Client: The target is a Sphingobium polymerase nucleotidyl transferase domain-containing protein.

Target sequence: MTREEAIARIKPHEAELRAAGITSLALFGSVARGEARADSDVDLMCEIDSNSRMGLLEFIGVQLQLADFMQNPVDLVERAAMRPRIRAAAESDMVAIF

Starting antibody Fv, each chain numbered sequentially: VH: EVQLLESGGGLVQPGGSLRLSCAASGFTINRYYMMWVRQAPGKGLEWVSGIIGSRSSTVYADSVKGRFTISRDNSKNTLYLQMNSLRAEDTAVYYCAYFYIIRESGTPGWIWGQGTMVTVSS VL: DIQMTQSPSTLSASVGDRVTITCRASQSIYSNLAWYQQKPGKAPKLLIYKASTLQSGVPSRFSGSGSGTEFTLTISSLQPDDFATYYCQQDYENITFGQGTKVEIK

The two are predicted to dock like this:
Amino acid sequence: MTREEAIARIKPHEAELRAAGITSLALFGSVARGEARADSDVDLMCEIDSNSRMGLLEFIGVQLQLADFMQNPVDLVERAAMRPRIRAAAESDMVAIF
Amino acid sequence: EVQLLESGGGLVQPGGSLRLSCAASGFTINRYYMMWVRQAPGKGLEWVSGIIGSRSSTVYADSVKGRFTISRDNSKNTLYLQMNSLRAEDTAVYYCAYFYIIRESGTPGWIWGQGTMVTVSS
Amino acid sequence: DIQMTQSPSTLSASVGDRVTITCRASQSIYSNLAWYQQKPGKAPKLLIYKASTLQSGVPSRFSGSGSGTEFTLTISSLQPDDFATYYCQQDYENITFGQGTKVEIK
């Protein structure tokens, strides 16, 4: 999956994702770098509205929705939950979707 | 039809090991959150472990951390629970389950297996 | 881990009674609470999620309320089919169940 294809599949769903409490969403990893193989995972980093108080199963629900939009396995991580060194690496190659 | 079938339960001595299997049919397990939940005889439900994502992110209850390992084999569409250093308090029926969302309504749900009994005693 | 405490542990009631079960969390879980019904030898059945949202196919006599640390499951008019054990479950951090409340018909 290309970076451009990934963005095109997710962008139409921005309003739905924001309603679920997602305030930002970005690609990172191999897809964001343009280095994805056909079998590469799609790595997504999000921010969540501090007032939404999203629990584990709701977060998993969003990940399942994103995998459906992408027609591809998705690994969703919250930016605030990433260890600082790993977050800095992801931010250095990220491509914002919204 | 979606089904989960647990197996591998039985009698084992304290300190022993067992591997539970949960064979899935009607869906592919690699995209879903799956969990193990146990219930000791006459007691309540206790979540044991969960796994999600293509990278198989895993989480464990404190009571089993370091002793139990959740894993899956996507080629066999099977979830596993490797249980080491078993104790009497691990005696329970073990259920596997997967979490789903109905696309149109966003309604959550679980599909549960029937359970497999693990007995840890001398 | 977040501790979930249910009360009462056992409750006896007659058909037609209003039944109330409470669940307390050891810290705020906001609305990240579900209620399950379990009958002997069966897997748990989801009744309520997000504290107050009724699952599809669950009778309207079931309702849930609360947020933060205190939650209530109410059965407005107990029916013979409601004779079961009920569990609350939080999913704010990992998953933790309450110890259960057995509802017995008087």
């Amino acid at each position: 999956m290309t970076r451009e294809e990934a963005i095109a599949r997710i962008k139409p769903h921005e309003a739905e994702l924001r309603a679920a409490g997602i305030t930002s969403l970005a690609l990172f990893g191999s897809v964001a770098r343009g280095e994805a193989r056909a079998d590469s995972d799609v790595d997504l980093m999000c921010e969540i509205d501090s007032n939404s108080r999203m629990g584990l199963l709701e977060f998993i629900g969003v990940q399942l929705q994103l995998a459906d939009f992408m027609q591809n396995p998705v690994d969703l991580v919250e930016r605030a939950a990433m260890r600082p060194r790993i977050r800095a690496a992801a931010e250095s190659d990220m491509v914002a979707i919204f | 039809e979606v089904q989960l079938l647990e197996s591998g339960g039985g009698l084992v001595q304290p300190g022993g090991s067992l591997r539970l299997s949960c064979a899935a049919s009607g869906f592919t397990i690699n995209r879903y959150y799956m969990m193990w939940v146990r219930q000791a005889p006459g007691k309540g439900l206790e979540w044991v472990s969960g796994i999600i994502g293509s990278r198989s992110s895993t989480v464990y209850a404190d009571s089993v951390k370091g002793r139990f390992t959740i894993s899956r084999d996507n080629s066999k569409n099977t979830l596993y629970l490797q249980m080491n250093s078993l104790r009497a308090e691990d005696t329970a029926v073990y259920y596997c389950a997967y979490f789903y969302i109905i696309r149109e309504s966003g309604t959550p749900g679980w599909i549960w297996g029937q359970g497999t009994m693990v007995t840890v005693s001398s | 881990d977040i501790q979930m405490t249910q009360s009462p542990s056992t409750l006896s009631a007659s058909v037609g009674d209003r039944v109330t079960i409470t669940c307390r969390a050891s810290q705020s879980i906001y609305s990240n609470l579900a209620w399950y019904q379990q009958k002997p030898g069966k897997a748990p059945k989801l009744l309520i999620y997000k504290a107050s949202t009724l699952q599809s196919g669950v009778p309207s006599r079931f309702s849930g309320s609360g947020s933060g640390t205190e939650f209530t499951l109410t059965i407005s008019s107990l029916q013979p089919d409601d004779f079961a054990t009920y569990y609350c479950q939080q999913d704010y951090e990992n998953i933790t169940f309450g110890q259960g409340t057995k509802v017995e018909i008087k």

Consultant: Every structure and binding effect here is predicted; none is measured.

Client: The first candidate has heavy N30R, I52N, F99W and I101S. N30 has no steady contact, I52 rests on target I60, F99 on target L57, I60 and L64, and I101 on target G61. Is the set predicted to be deleterious to binding?

Consultant: No, it is predicted to be advantageous, and becomes the incumbent. Heavy R30 pairs with target D41, hydrogen-bonds to D39's backbone and meets P73. Heavy N52 adds a hydrogen bond to target Q63, W99 covers target L57 and I60, and S101 grazes target L64. Heavy R31 also gains target D68. Charge pairing plausibly helps, though no edit is isolated.

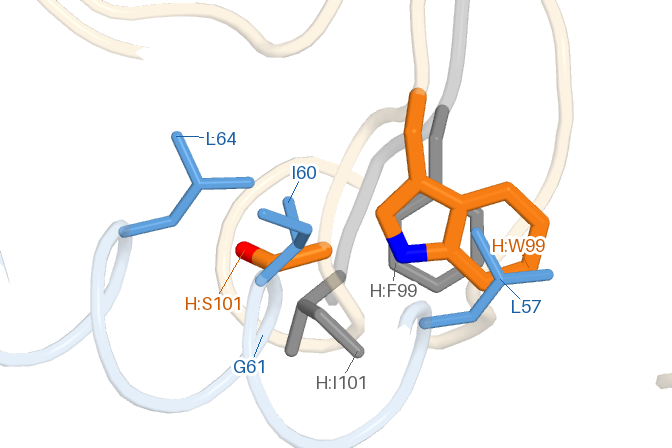
Heavy F99W and I101S near target L57, I60, G61 and L64, with old side chains gray, new ones orange and target residues blue. Throughout, dashed lines are the polar contacts of just the one model drawn; only those that persist from model to model count as bonds in the text.

Client: Light D91 lies against target L57 and hydrogen-bonds to the backbone of L56 and L57. Would one expect weaker predicted binding with D91E?

Consultant: Yes, far weaker binding is predicted. Light E91 keeps the backbone-to-backbone bond with target L56 but loses both side-chain hydrogen bonds, and light I95 leaves that leucine. The charge is unchanged, so the extra methylene probably pushes the carboxylate out of position.

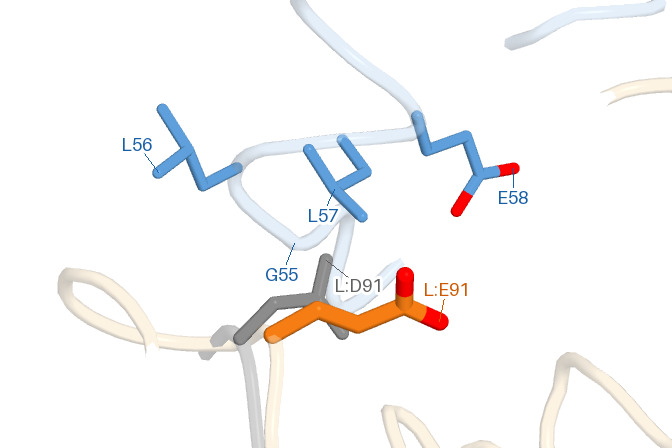
Light D91E beside target G55, L56, L57 and E58.

Client: Take heavy Y32R and R103D with light D91Y and Y92E. Heavy Y32 rests on target L64 and R103 grazes target D68; light D91 holds the target backbone and Y92 brushes target R53 to G55. Would these be expected to raise or lower binding?

Consultant: They are expected to lower it greatly. No reliable pose emerges, so new contacts are unknown. Losing light D91 is a suspect, given the previous candidate.

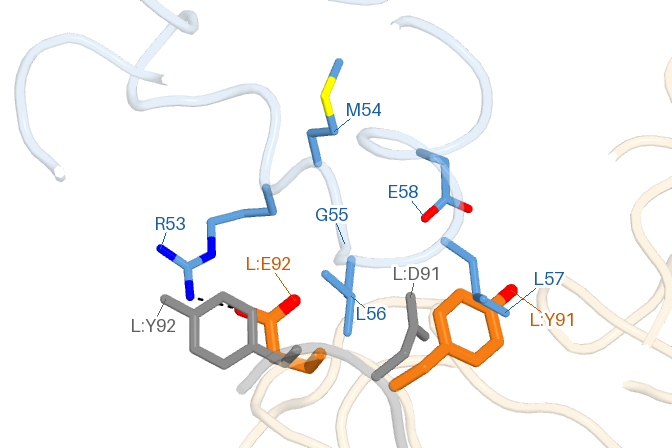
Light D91Y and Y92E with target R53 through E58.

Client: With heavy Y32N and R103P, replacing those same contacts to target L64 and D68, is predicted binding less or more avid?

Consultant: Less avid, in the prediction. The new residues still touch those partners, but heavy R31 loses both, taking over target D41 from heavy R30. The edits may shift the first heavy loop.

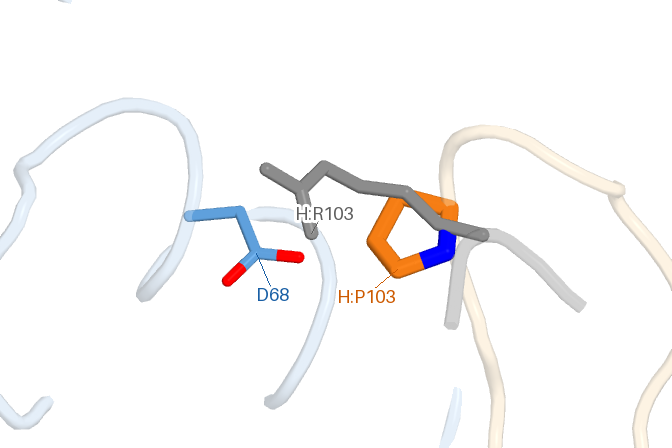
Heavy R103P beside target D68.

Client: Heavy Y33 lies against target L56 and I60, while heavy S56 has no steady partner. Are Y33G and S56G deleterious?

Consultant: Yes, they are predicted to be severely deleterious, with no dependable pose. Removing the ring probably uncovers a hydrophobic patch, and two glycines may loosen the binder.

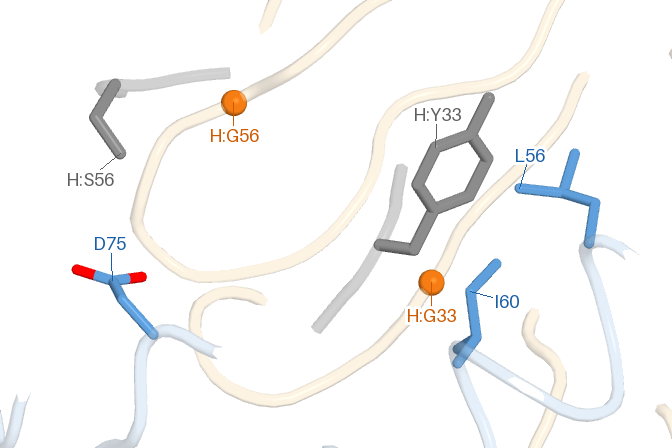
Heavy Y33G and S56G with target L56, I60 and D75.

Client: Heavy G53 skims target Q63 and D75, and heavy Y100 skims target L64. Is weaker binding expected with G53E and Y100R?

Consultant: Yes, weaker binding is expected. Heavy E53 only grazes target Q63 and V74, and R100 finds no steady partner. Heavy R103 gains target E58, but heavy R31, N52 and S54 each lose a hydrogen bond. Glutamate may be unwelcome near target D75.

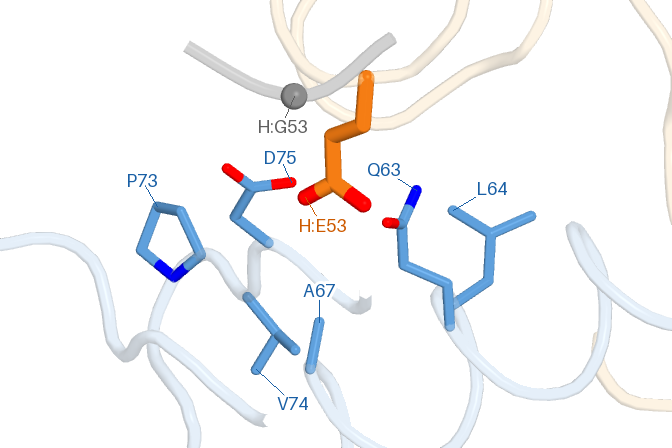
Heavy G53E near target Q63, V74 and D75.

Client: Consider heavy W99R with light Y30D, N32D and D91P. Heavy W99 covers target L57 and I60, light Y30 meets target R53, and light N32 and D91 bond to the target backbone. Would predicted binding rise or fall?

Consultant: It is expected to fall sharply, and the pose is uncertain. Arginine puts charge on a hydrophobic surface and proline cannot donate a backbone hydrogen bond; either might contribute.

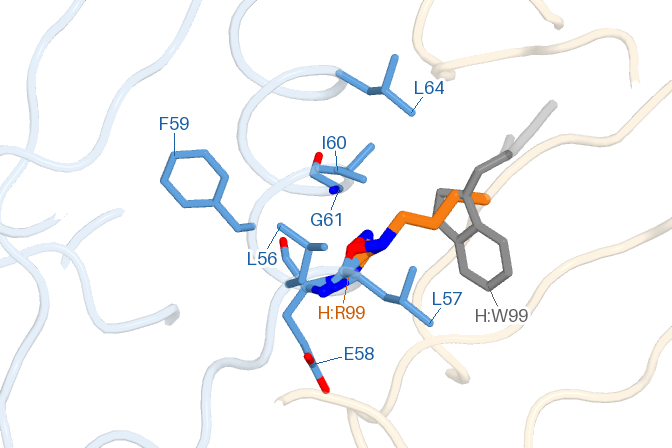
Heavy W99R among target L57, I60, G61 and L64.

Client: Now heavy R31K, G53Y and W99F with light E93Y. Heavy R31 holds target D68 and L64's backbone, G53 skims target Q63 and D75, W99 covers target L57 and I60, and light E93 has no steady contact. Is modelled binding less or more avid?

Consultant: Less avid, as modelled. Heavy K31 merely grazes target L64, and heavy S54 loses target D41. Heavy Y53 meets target P73, F99 spans target L57, I60 and L64, and light Y93 stays free. The lost polar contacts may outweigh the added packing.

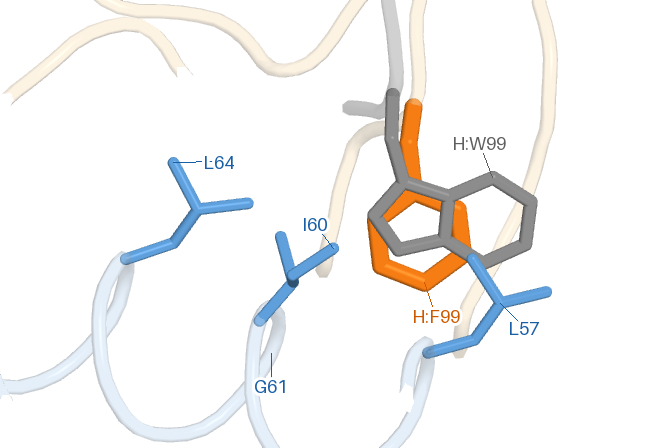
Heavy W99F with target L57, I60, G61 and L64.

Client: Heavy S54 hydrogen-bonds to target D41 and D75, and R103 grazes target D68. Light Y30 meets target R53, and I95 meets target L56. Are heavy S54N and R103T with light Y30F and I95A deleterious?

Consultant: Yes, the predicted harm is large, and no trustworthy pose remains. Disturbing the aspartate contacts and shrinking a hydrophobic side chain are both plausible causes.

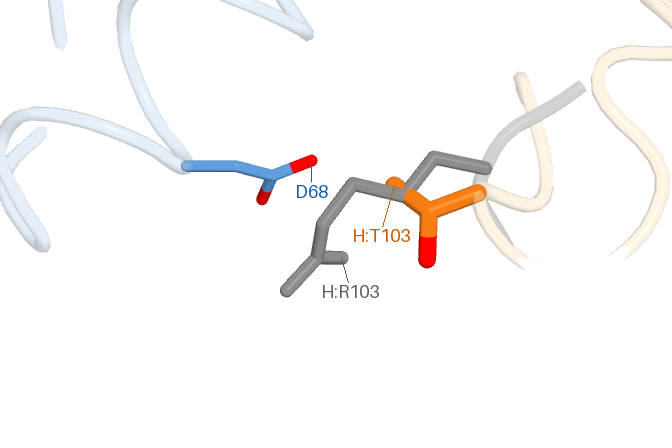
Heavy R103T near target D68, overlaid on the earlier design's pose.

Client: Next come heavy R30G and R103K with light Y92L and I95T. Heavy R30 engages target D39, D41 and P73, and R103 grazes target D68; light Y92 brushes target R53 to G55, and I95 meets target L56. Would one anticipate weaker predicted binding?

Consultant: Yes, that is the prediction. Neither new heavy residue holds a contact. Light L92 gains target R53 and a backbone bond to L56, but light T95 hardly reaches that leucine and light D91 loses its side-chain hydrogen bonds. Those losses probably dominate.

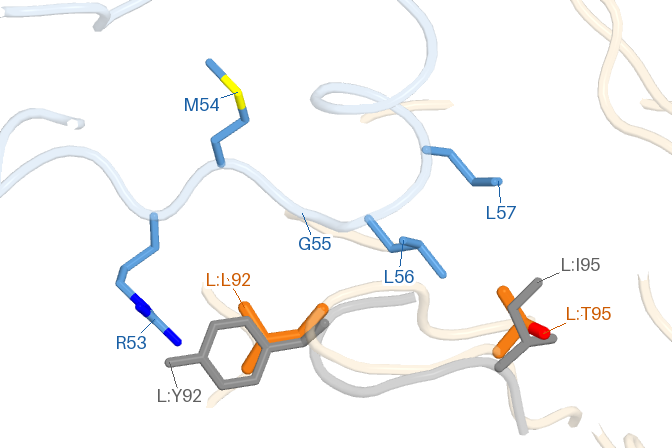
Light Y92L and I95T with target R53 through L57.

Client: What of heavy R30V, R31K, Y33F and R103Y? R30 and R31 pair with target D41 and D68, Y33 lies on target L56 and I60, and R103 grazes target D68. Would they be expected to raise or lower binding?

Consultant: Neither; predicted binding is about unchanged, so the incumbent stays. Both salt bridges go, but heavy V30, K31 and Y103 rest on target P73, L64 and Q65 respectively. Heavy F33 adds target L57, whose backbone now bonds to heavy W99. These gains may offset the lost charge pairs.

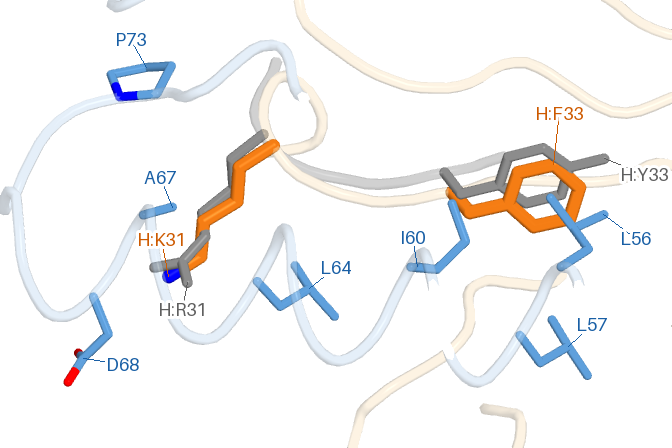
Heavy R31K and Y33F near target L56, L57, I60, L64 and D68.

Client: Heavy G53 skims target Q63 and D75, and light E93 has no steady partner. With heavy G53T and light E93Y, is computed binding less or more avid?

Consultant: More avid, by prediction, and this becomes the incumbent. Heavy T53 hydrogen-bonds to target D75 as heavy S54 gives up a bond there. Light Y93 grazes target L56, and light Y92 gains a backbone bond to it. A small hydroxyl may suit this acidic spot better than glutamate or bulky tyrosine, though the light edit may contribute.

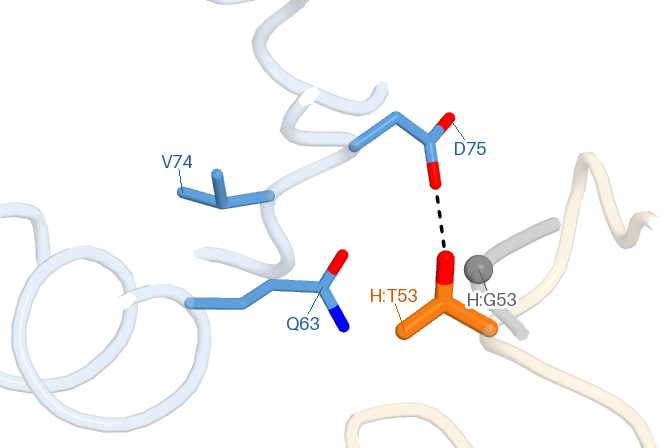
Heavy G53T beside target Q63, V74 and D75.

Client: Heavy I102 makes no steady target contact. Is I102D deleterious?

Consultant: No, it is predicted to be advantageous and is carried forward. Heavy D102 also has no steady partner, while heavy R31 and S101 lose packing on target L64, and heavy R103 on target Q65. The contacts do not explain the gain.

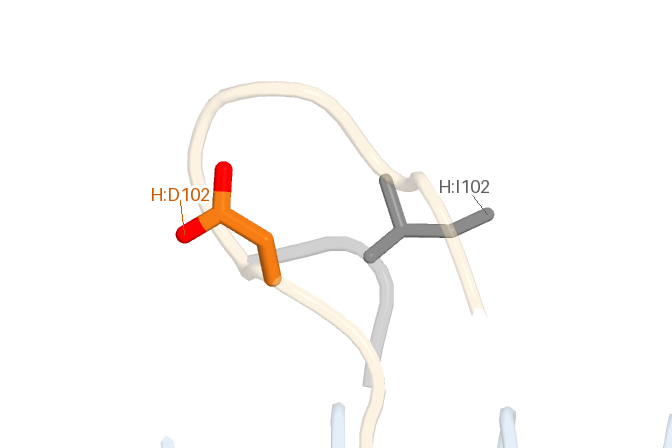
Heavy I102D, with the old binder overlaid on the new pose and no target residue near enough to draw.

Client: Take heavy Y33T and S54H with light Y30E and N32S. Heavy Y33 covers target L56 and I60, and S54 has a backbone bond to target D75. Light Y30 meets target R53, and N32 bonds to the backbone of target R53 and G55. Would weaker binding be expected?

Consultant: Yes, much weaker binding is predicted, without a credible pose. As with glycine earlier, losing the ring at heavy 33 may matter, but the edits cannot be separated.

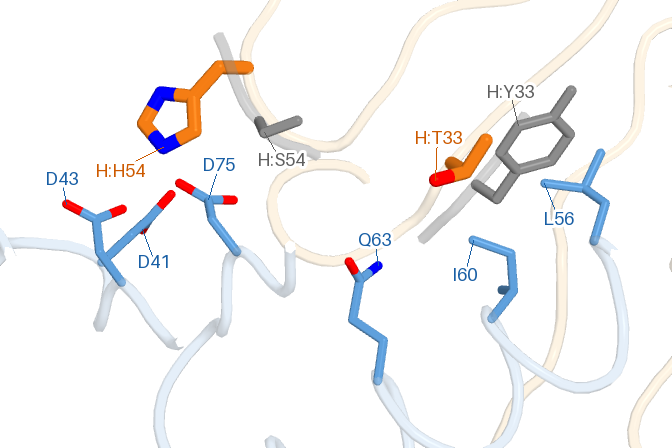
Heavy Y33T and S54H near target D41, L56, I60 and D75, overlaid on the earlier design's pose.

Client: Consider heavy R30Y and Y100D with light Y30T and D91N. Heavy R30 engages target D39, D41 and P73, and Y100 skims target L64; light Y30 meets target R53, and D91 holds target L56 and L57. Would modelled binding rise or fall?

Consultant: A steep fall is expected, with no pose reliable enough to read. Asparagine keeps aspartate's length but lacks its charge and one acceptor oxygen, which could weaken the backbone grip; the other edits may share responsibility.

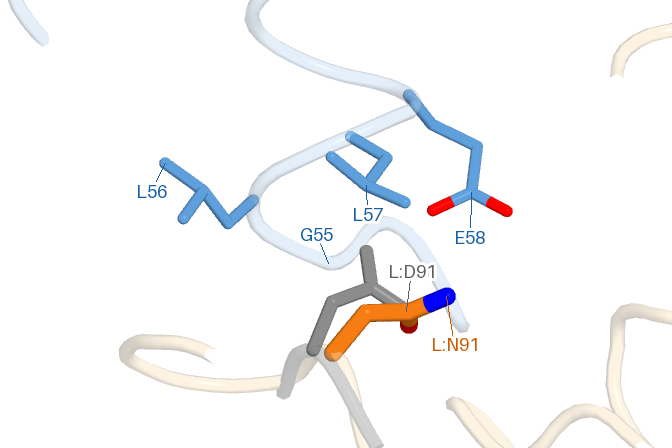
Light D91N beside target G55, L56, L57 and E58.

Client: Which design is best overall?

Consultant: The incumbent, with heavy N30R, I52N, G53T, F99W, I101S and I102D plus light E93Y. It has a confident modelled interface and is predicted to bind far better than the start.

Final sequence: VH: EVQLLESGGGLVQPGGSLRLSCAASGFTIRRYYMMWVRQAPGKGLEWVSGINTSRSSTVYADSVKGRFTISRDNSKNTLYLQMNSLRAEDTAVYYCAYWYSDRESGTPGWIWGQGTMVTVSS VL: DIQMTQSPSTLSASVGDRVTITCRASQSIYSNLAWYQQKPGKAPKLLIYKASTLQSGVPSRFSGSGSGTEFTLTISSLQPDDFATYYCQQDYYNITFGQGTKVEIK

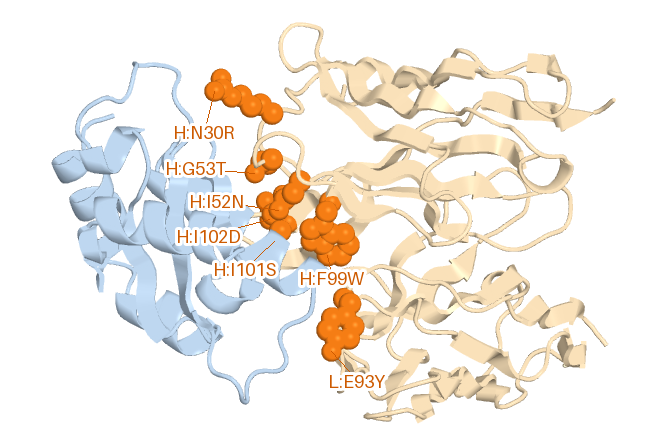
The whole final complex, with the target pale blue, the binder pale orange and side chains that differ from the start as orange spheres.

Client: What does this target want from a binder?

Consultant: The predictions favor aromatic and hydrophobic cover for target L56, L57, I60 and L64, supplied by heavy Y32, Y33, W99 and W110 and light I95. They most clearly favor aspartate at light 91, bonding to the target backbone at L56 and L57. Nearby, light N32 also bonds to the backbone, light Y30 rests on target R53, and light K50 pairs with target E58.

Small polar residues at heavy 52 to 54 suit target Q63 and D75. Arginines at heavy 30 and 31 suit target D41 and D68, although other contacts can apparently compensate. Aspartate is favored over isoleucine at heavy 102, for reasons unknown.

The predictions argue against replacing light D91, even with glutamate. On evidence from combined edits only, they also disfavor removing the ring at heavy 33, putting charge at heavy 99, shrinking light I95, or placing acidic or bulky side chains at heavy 53.